Swapping residues in a nanobody against a toxoflavin-degrading enzyme

The target is a toxoflavin-degrading enzyme domain-containing protein from Bacillus.

Target sequence: MEFRRTDSQSHPNYHFAFNIPNNRFDEVKAWIKDKVVFQTEDGEGEVYFSHIKARSFYFKDPSGNLAEFIARETSPASAERFSIESVLNIGEVNLTAAEVVSTGRKLQRFGIPVRDHSPLREDGFHFMGDYNDGAFLLLGPNGRRWIFSDQHAEFHPLSVIVNGTIRIEADGKGGIDIRRSQPS

Starting nanobody, numbered sequentially along the chain: EVQLVESGGGLVQPGGSLRLSCAASGRLFRIFSMGWYRQAPGKGRELVAGIDAGFDSTGYADSVKGRFTISRDNAKNTLYLQMNSLRPEDTAVYYCAFADFYGDFYDVELADYWGQGTLVTVSS

Computed backbone of the complex, before any changes:
Amino acid sequence: MEFRRTDSQSHPNYHFAFNIPNNRFDEVKAWIKDKVVFQTEDGEGEVYFSHIKARSFYFKDPSGNLAEFIARETSPASAERFSIESVLNIGEVNLTAAEVVSTGRKLQRFGIPVRDHSPLREDGFHFMGDYNDGAFLLLGPNGRRWIFSDQHAEFHPLSVIVNGTIRIEADGKGGIDIRRSQPS
Amino acid sequence: EVQLVESGGGLVQPGGSLRLSCAASGRLFRIFSMGWYRQAPGKGRELVAGIDAGFDSTGYADSVKGRFTISRDNAKNTLYLQMNSLRPEDTAVYYCAFADFYGDFYDVELADYWGQGTLVTVSS
Repeated sequence: MEFRRTDSQSHPNYHFAFNIPNNRFDEVKAWIKDKVVFQTEDGEGEVYFSHIKARSFYFKDPSGNLAEFIARETSPASAERFSIESVLNIGEVNLTAAEVVSTGRKLQRFGIPVRDHSPLREDGFHFMGDYNDGAFLLLGPNGRRWIFSDQHAEFHPLSVIVNGTIRIEADGKGGIDIRRSQPS
Repeated sequence: EVQLVESGGGLVQPGGSLRLSCAASGRLFRIFSMGWYRQAPGKGRELVAGIDAGFDSTGYADSVKGRFTISRDNAKNTLYLQMNSLRPEDTAVYYCAFADFYGDFYDVELADYWGQGTLVTVSS
């Protein structure tokens, strides 16, 4: 999964998460704590998500985006000490759409399912992707608060490539275009 | 990592009121979507009312709209259900349930934490 943000005169904000080795959470948290603006929720600096068996912490990157490191039990362990090269891949990217259900149905037609197979709802927040892949588009409406922050989902330009073949383009106005890359 | 304890159930006459409470132990109360579910004898568990974590918006089953009010107190880590104008068909075990930060917590299969339940009996 690749993502690109725009460098505009407005100050866009994005949310994304990086997968880290399942045995390195405390090491990563200690390593990054003095390098970024660390984020808390009700005074807590981390969270465990029991339904996906994952630990996360959140920080602001230099551009003010809400970034996350997430250690999933299903992710590989690392024998080596953590470095920035130990980040496994992009695990989550927030995708804000004006037409949540229509966008979600389109993603499903391109082979990107709702993780838990629940119904799509216009006011819903949906993890789009296969549970075992550990990589998801976080599909939802404008105005939803991102946890561990006072930031909210907004319409901003975004380009994501899934599996090298599916291009997803947010236009910054709530419109989402999804197409398969064609061979030349 | 979250324990939920319901209270406030009991026997009440038709037309009466009860207030259910769900005390949550643990941390990060505000990140959860929350709901009240009920299960009548011989029936499946159904959603009664819910609060969405992302918008703090509330939703209700059609059978309880205008009679029940869900609310929460983030300082006390407590979820409430005010039940007014109770009817015999409201008789059930009421459960509170919390889900990790989901946009669609109305699906009972997505709840991560459940209370033990509190019995509400509406009878003459």

Every structure and binding effect described here is a computational prediction, not a measurement.

Following R27→N and I31→L in CDR1, the binder was predicted to bind less tightly than the starting design. R27 had formed a salt bridge with the target's E44, whereas the neutral asparagine offered a hydrogen bond. L31 still lay against the target's I147 but no longer against E41. Either loss could have mattered, and the starting design remained the baseline.

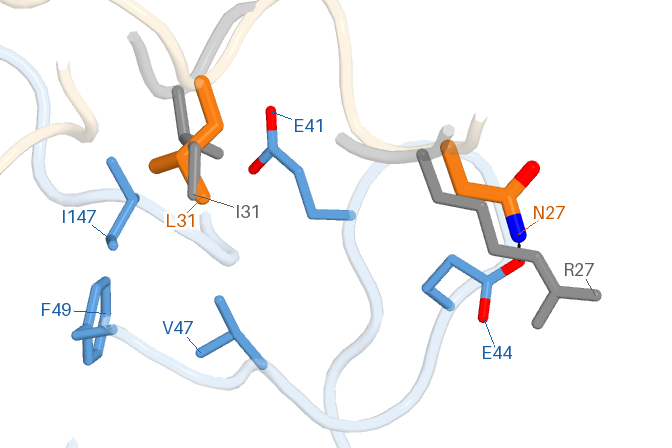
R27→N and I31→L near the target's E41, E44 and I147, with old side chains in gray, new ones in orange and target residues in blue. In every panel, a dashed line is a polar contact in that particular model; the discussion ignores those that don't recur across predictions.

In silico, L110→R and Y113→F in CDR3 left affinity about the same. R110 added a salt bridge to the target's D116, while F113, lacking a hydroxyl, gave up the hydrogen bond to the target's S50. The two effects may have cancelled, or both may have been small. Neither swap was kept.

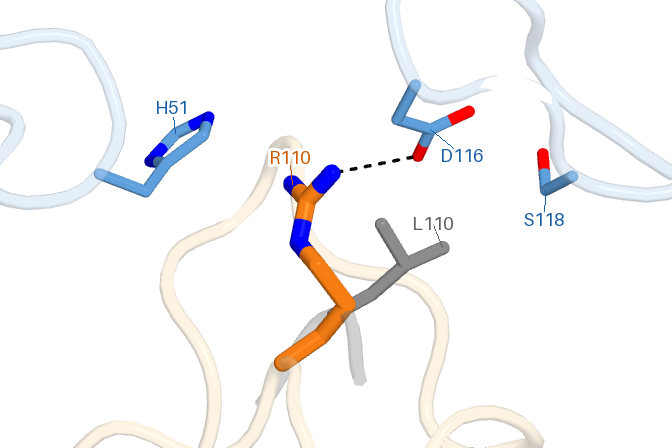
L110→R with the target's H51, D116 and S118.

Two other changes were made to CDR3, Y106→S and L110→I, and the computed outcome was essentially no change. The small serine only grazed the target's R121, where tyrosine had rested, and I110 lost steady contact with the target's D116. Those contacts apparently contributed little in this design. The baseline stood.

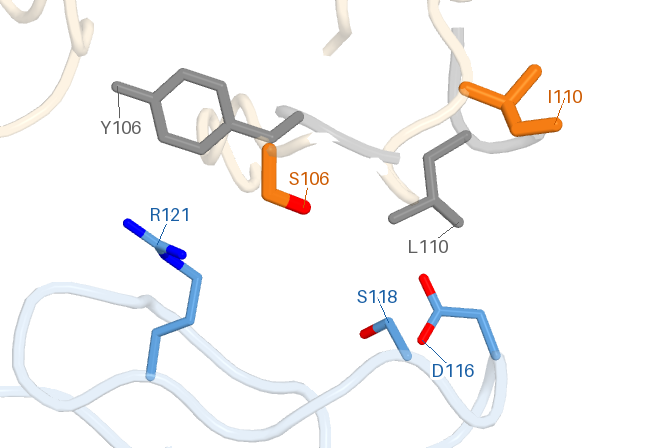
Y106→S and L110→I with the target's D116, S118 and R121.

The D100→I and D107→T swaps in CDR3 compromised predicted affinity and were dropped. Isoleucine lay against the target's F49 and H51 but could not replace the aspartate's hydrogen bond to the backbone of S50. Binder position 107 hardly reached the target before or after, so that missing bond was the likelier cause.

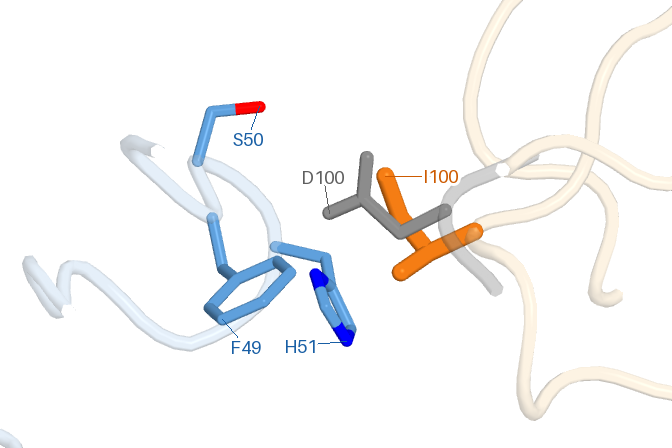
D100→I with the target's F49, S50 and H51.

When the binder took on D107→N and L110→D, the modelled result was an improvement in binding, and this variant became the baseline. N107 only skimmed the target. D110 settled against the target's H51, though it also sat near the like-charged D116.

Contacts shifted farther away too. The binder's D52 changed its salt bridge partner from the target's R144 to R121, and its L28 and S57 gained hydrogen bonds to the target's D42 and D123, while its G54 lost one to R145. This rearrangement may explain the gain better than either local contact.

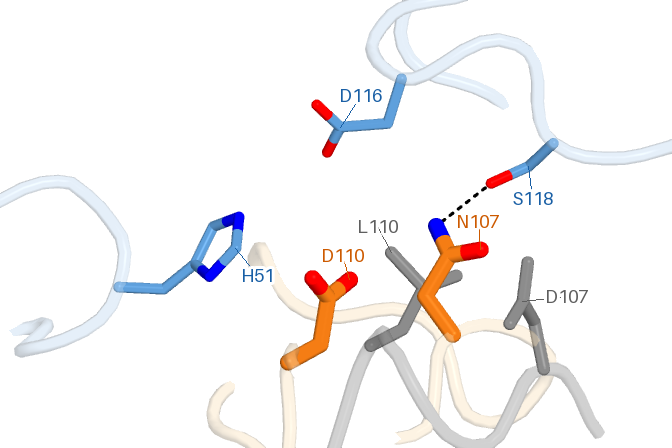
D107→N and L110→D with the target's H51, D116 and S118.

Following Y106→F, N107→S and D110→L, the binder was expected to hold the target less tightly. F106 kept contact with the target's R121 but not P119, S107 had no lasting contact, and L110 returned to the target's D116. The distant rearrangement largely reversed as well, suggesting that D110 had supported it, although three simultaneous swaps could not prove this. The baseline was retained.

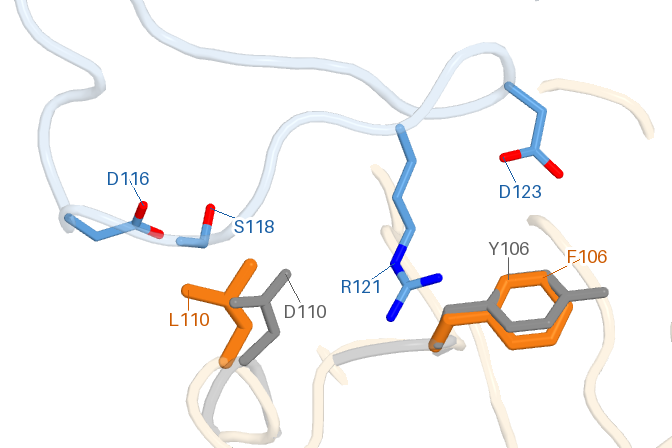
Y106→F and D110→L with the target's D116, S118, R121 and D123, the old binder laid onto the new pose.

In silico, F29→E in CDR1 and Y102→F in CDR3 lowered affinity sharply, and the variant was discarded. It could not be placed reliably on the target, so its contacts were unknown. In the baseline, Y102 nestled among the target's F49, H51, I52, R115 and F127 and hydrogen-bonded to E92, a bond that phenylalanine's side chain cannot make. F29 bonded to the target's D42 through its backbone, and glutamate there might have disturbed the loop or been repelled by that acidic stretch.

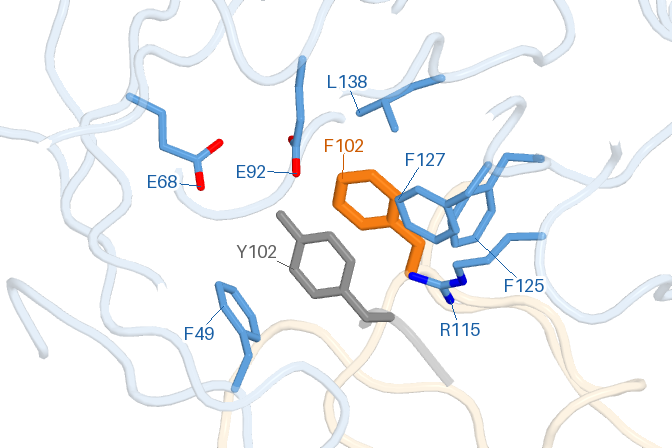
Y102→F near the target's F49, E92, R115 and F127, the variant laid onto the earlier design's pose.

Three changes came next: A53→P in CDR2, with D104→N and N107→D in CDR3. The predicted outcome was an improvement, and all three entered the baseline. D104 had hydrogen-bonded to the target's S118, whereas N104 bonded to and rested against D116. A neutral amide plausibly suited that acidic partner better than another carboxylate would. P53 and D107 made no consistent contact, but the binder's S57 gained a bond to the backbone of the target's G124, so indirect effects may have contributed.

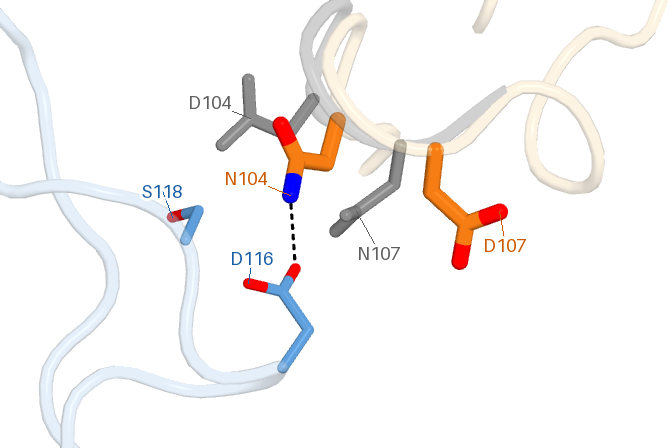
D104→N and N107→D with the target's D116 and S118.

The S57→Y and Y102→D swaps greatly compromised computed affinity, shifted the binder's pose and were rejected. In CDR2, the bulky Y57 kept a hydrogen bond to the target's D123 but lost serine's bonds to R121 and the backbone of D123 and G124. D102 only brushed the target's F125 and F127. A short, charged side chain was probably a poor filler for a largely aromatic pocket that also held the target's acidic E92.

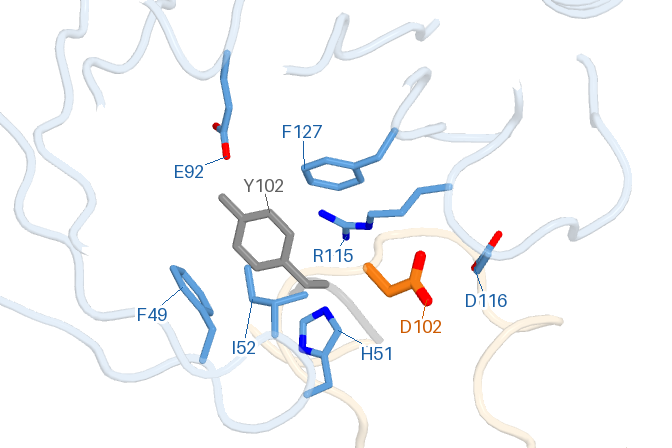
Y102→D with the target's F49, H51, I52, E92, R115, D116 and F127.

When the binder took on F55→I in CDR2, with V108→P and E109→D in CDR3, modelled binding stayed about level. I55 lay against the target's R144, as phenylalanine had, and also reached P141, suggesting that a ring was not essential there. Binder positions 108 and 109 stayed largely clear of the target. Despite a regained backbone bond between the binder's G54 and the target's R145, the baseline did not change.

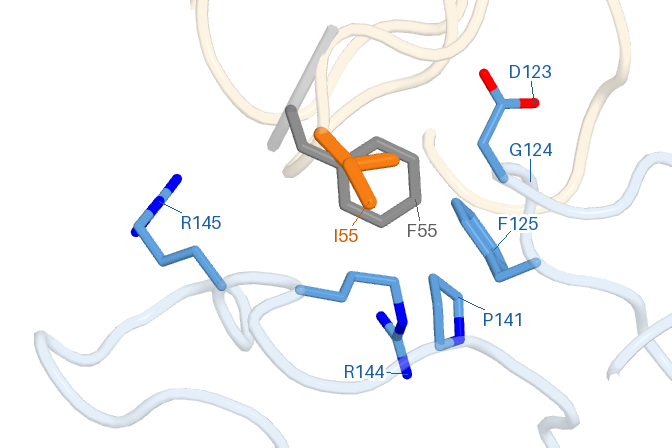
F55→I with the target's D123, F125, P141, R144 and R145.

Following R30→E in CDR1 and D52→W in CDR2, the binder was predicted to bind far less tightly, and no trustworthy model of the complex emerged. Both swaps removed a salt bridge partner: R30 had paired with the target's E41, and D52 with its R121. Like charges facing each other at E41, or crowding by the large tryptophan, could have been responsible. Neither swap was carried forward.

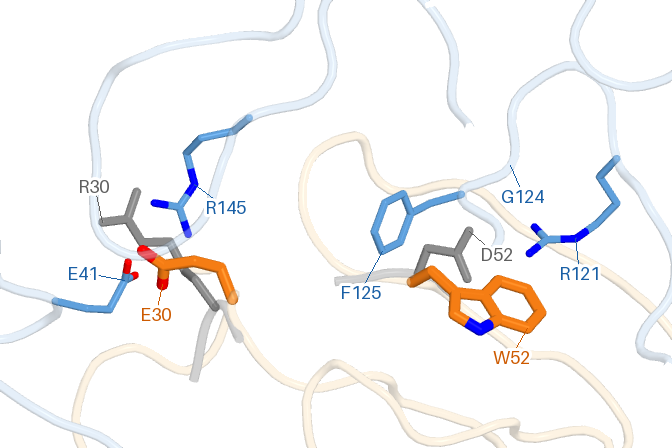
R30→E and D52→W with the target's E41, R121, F125 and R145, the variant laid onto the earlier design's pose.

In silico, R27→N together with Y106→S lowered affinity a great deal, leaving the baseline in place. N27 again reduced the salt bridge with the target's E44 to a hydrogen bond, and S106 lost tyrosine's contacts with the target's P119 and R121. The binder's S57 also lost two hydrogen bonds. Y106→S had been tolerated in an earlier variant, so either position 27 dominated or the tyrosine had come to matter more in this baseline.

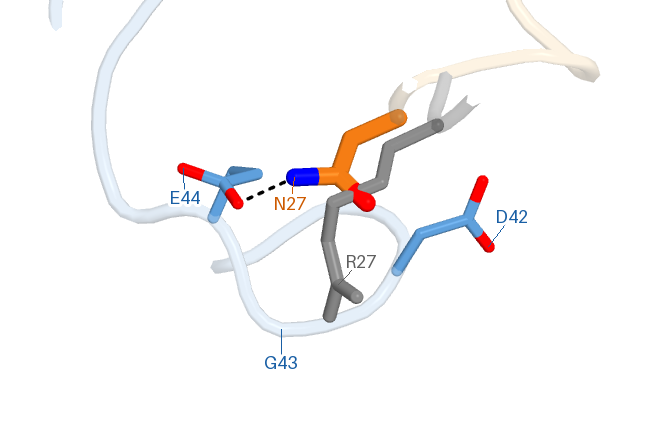
R27→N with the target's D42, G43 and E44.

CDR1 was then changed by R27→M and I31→V. The computed outcome was a steep decline, and the pair was set aside. V31 preserved contact with the target's E41 and I147, but the uncharged M27 let go of E44, and hydrogen bonds from the binder's L28 and S57 disappeared. All three variants lacking R27 had now fared worse, pointing to its positive charge, though each carried a second swap.

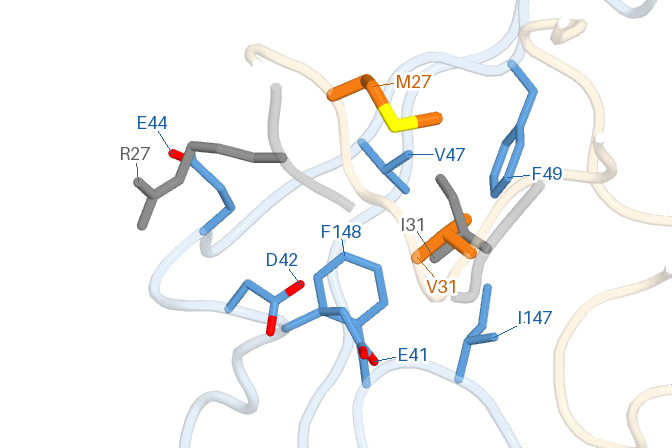
R27→M and I31→V with the target's E41, D42, E44 and I147.

The G59→D swap in CDR2 and D112→E in CDR3 together boosted predicted affinity, giving a new baseline. Glycine had scarcely reached the target's R121, but D59 rested against it, bringing negative charge near the arginine without a salt bridge being seen. The binder's Y106 switched from leaning on R121 to hydrogen-bonding with it. E112 kept the bond to the target's S50. The changes around R121 offered the more visible explanation, but the swaps were not tested separately.

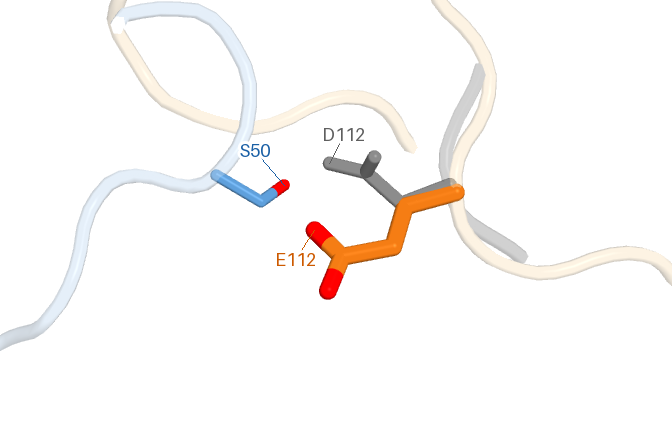
D112→E with the target's S50.

When the binder took on R30→N and E112→D, the modelled result was weaker binding. N30 no longer carried a positive charge near the target's R145, but it forfeited the salt bridge to E41, and the binder's D52 and F55 lost some packing. D112 still bonded to the target's S50. The lost salt bridge was a plausible cause, though the shorter side chain at 112 may have contributed. Both swaps were dropped.

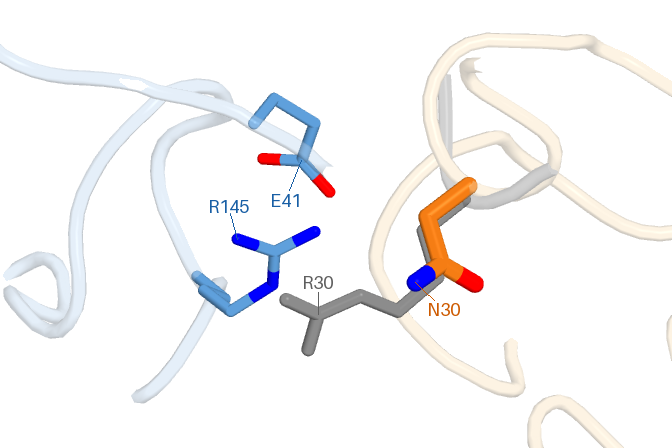
R30→N with the target's E41 and R145.

The best design overall therefore carried A53→P, G59→D, D104→N, L110→D and D112→E, with position 107 back at its original aspartate. It was predicted to bind far better than the start, with a confidently modelled interface.

Final sequence: EVQLVESGGGLVQPGGSLRLSCAASGRLFRIFSMGWYRQAPGKGRELVAGIDPGFDSTDYADSVKGRFTISRDNAKNTLYLQMNSLRPEDTAVYYCAFADFYGNFYDVEDAEYWGQGTLVTVSS

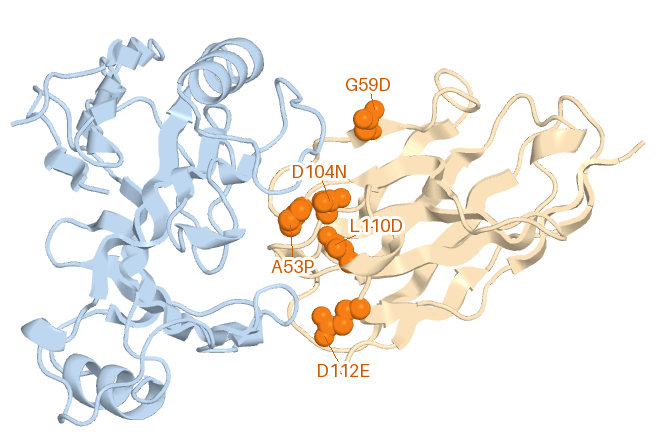
The whole final complex, with the target in pale blue, the binder in pale orange and side chains that differ from the start as orange spheres.

Against this target, the predictions favored arginines at binder positions 27 and 30, facing the target's E44 and E41, with nonpolar L28 and I31 against its V47 and I147. In CDR2 they favored acidic residues at 52 and 59 around the target's R121, a small hydrogen-bonding serine at 57 beside its D123, and a nonpolar side chain at 55.

In CDR3, the preferred design placed F101 and Y102 in the target's hydrophobic patch around F49 and F127, with the tyrosine hydroxyl reaching E92. Around them, the binder's D100 and E112 bonded to the target's S50, its neutral N104 met D116, its Y106 met R121, and its D110 lay against H51. Binder positions 107 to 109 made little contact.

The predictions argued against removing the CDR1 positive charges, replacing Y102, making position 100 nonpolar, or putting bulky rings at 52 or 57. Because swaps always came in groups, these preferences are inferences, firmest where several variants agreed.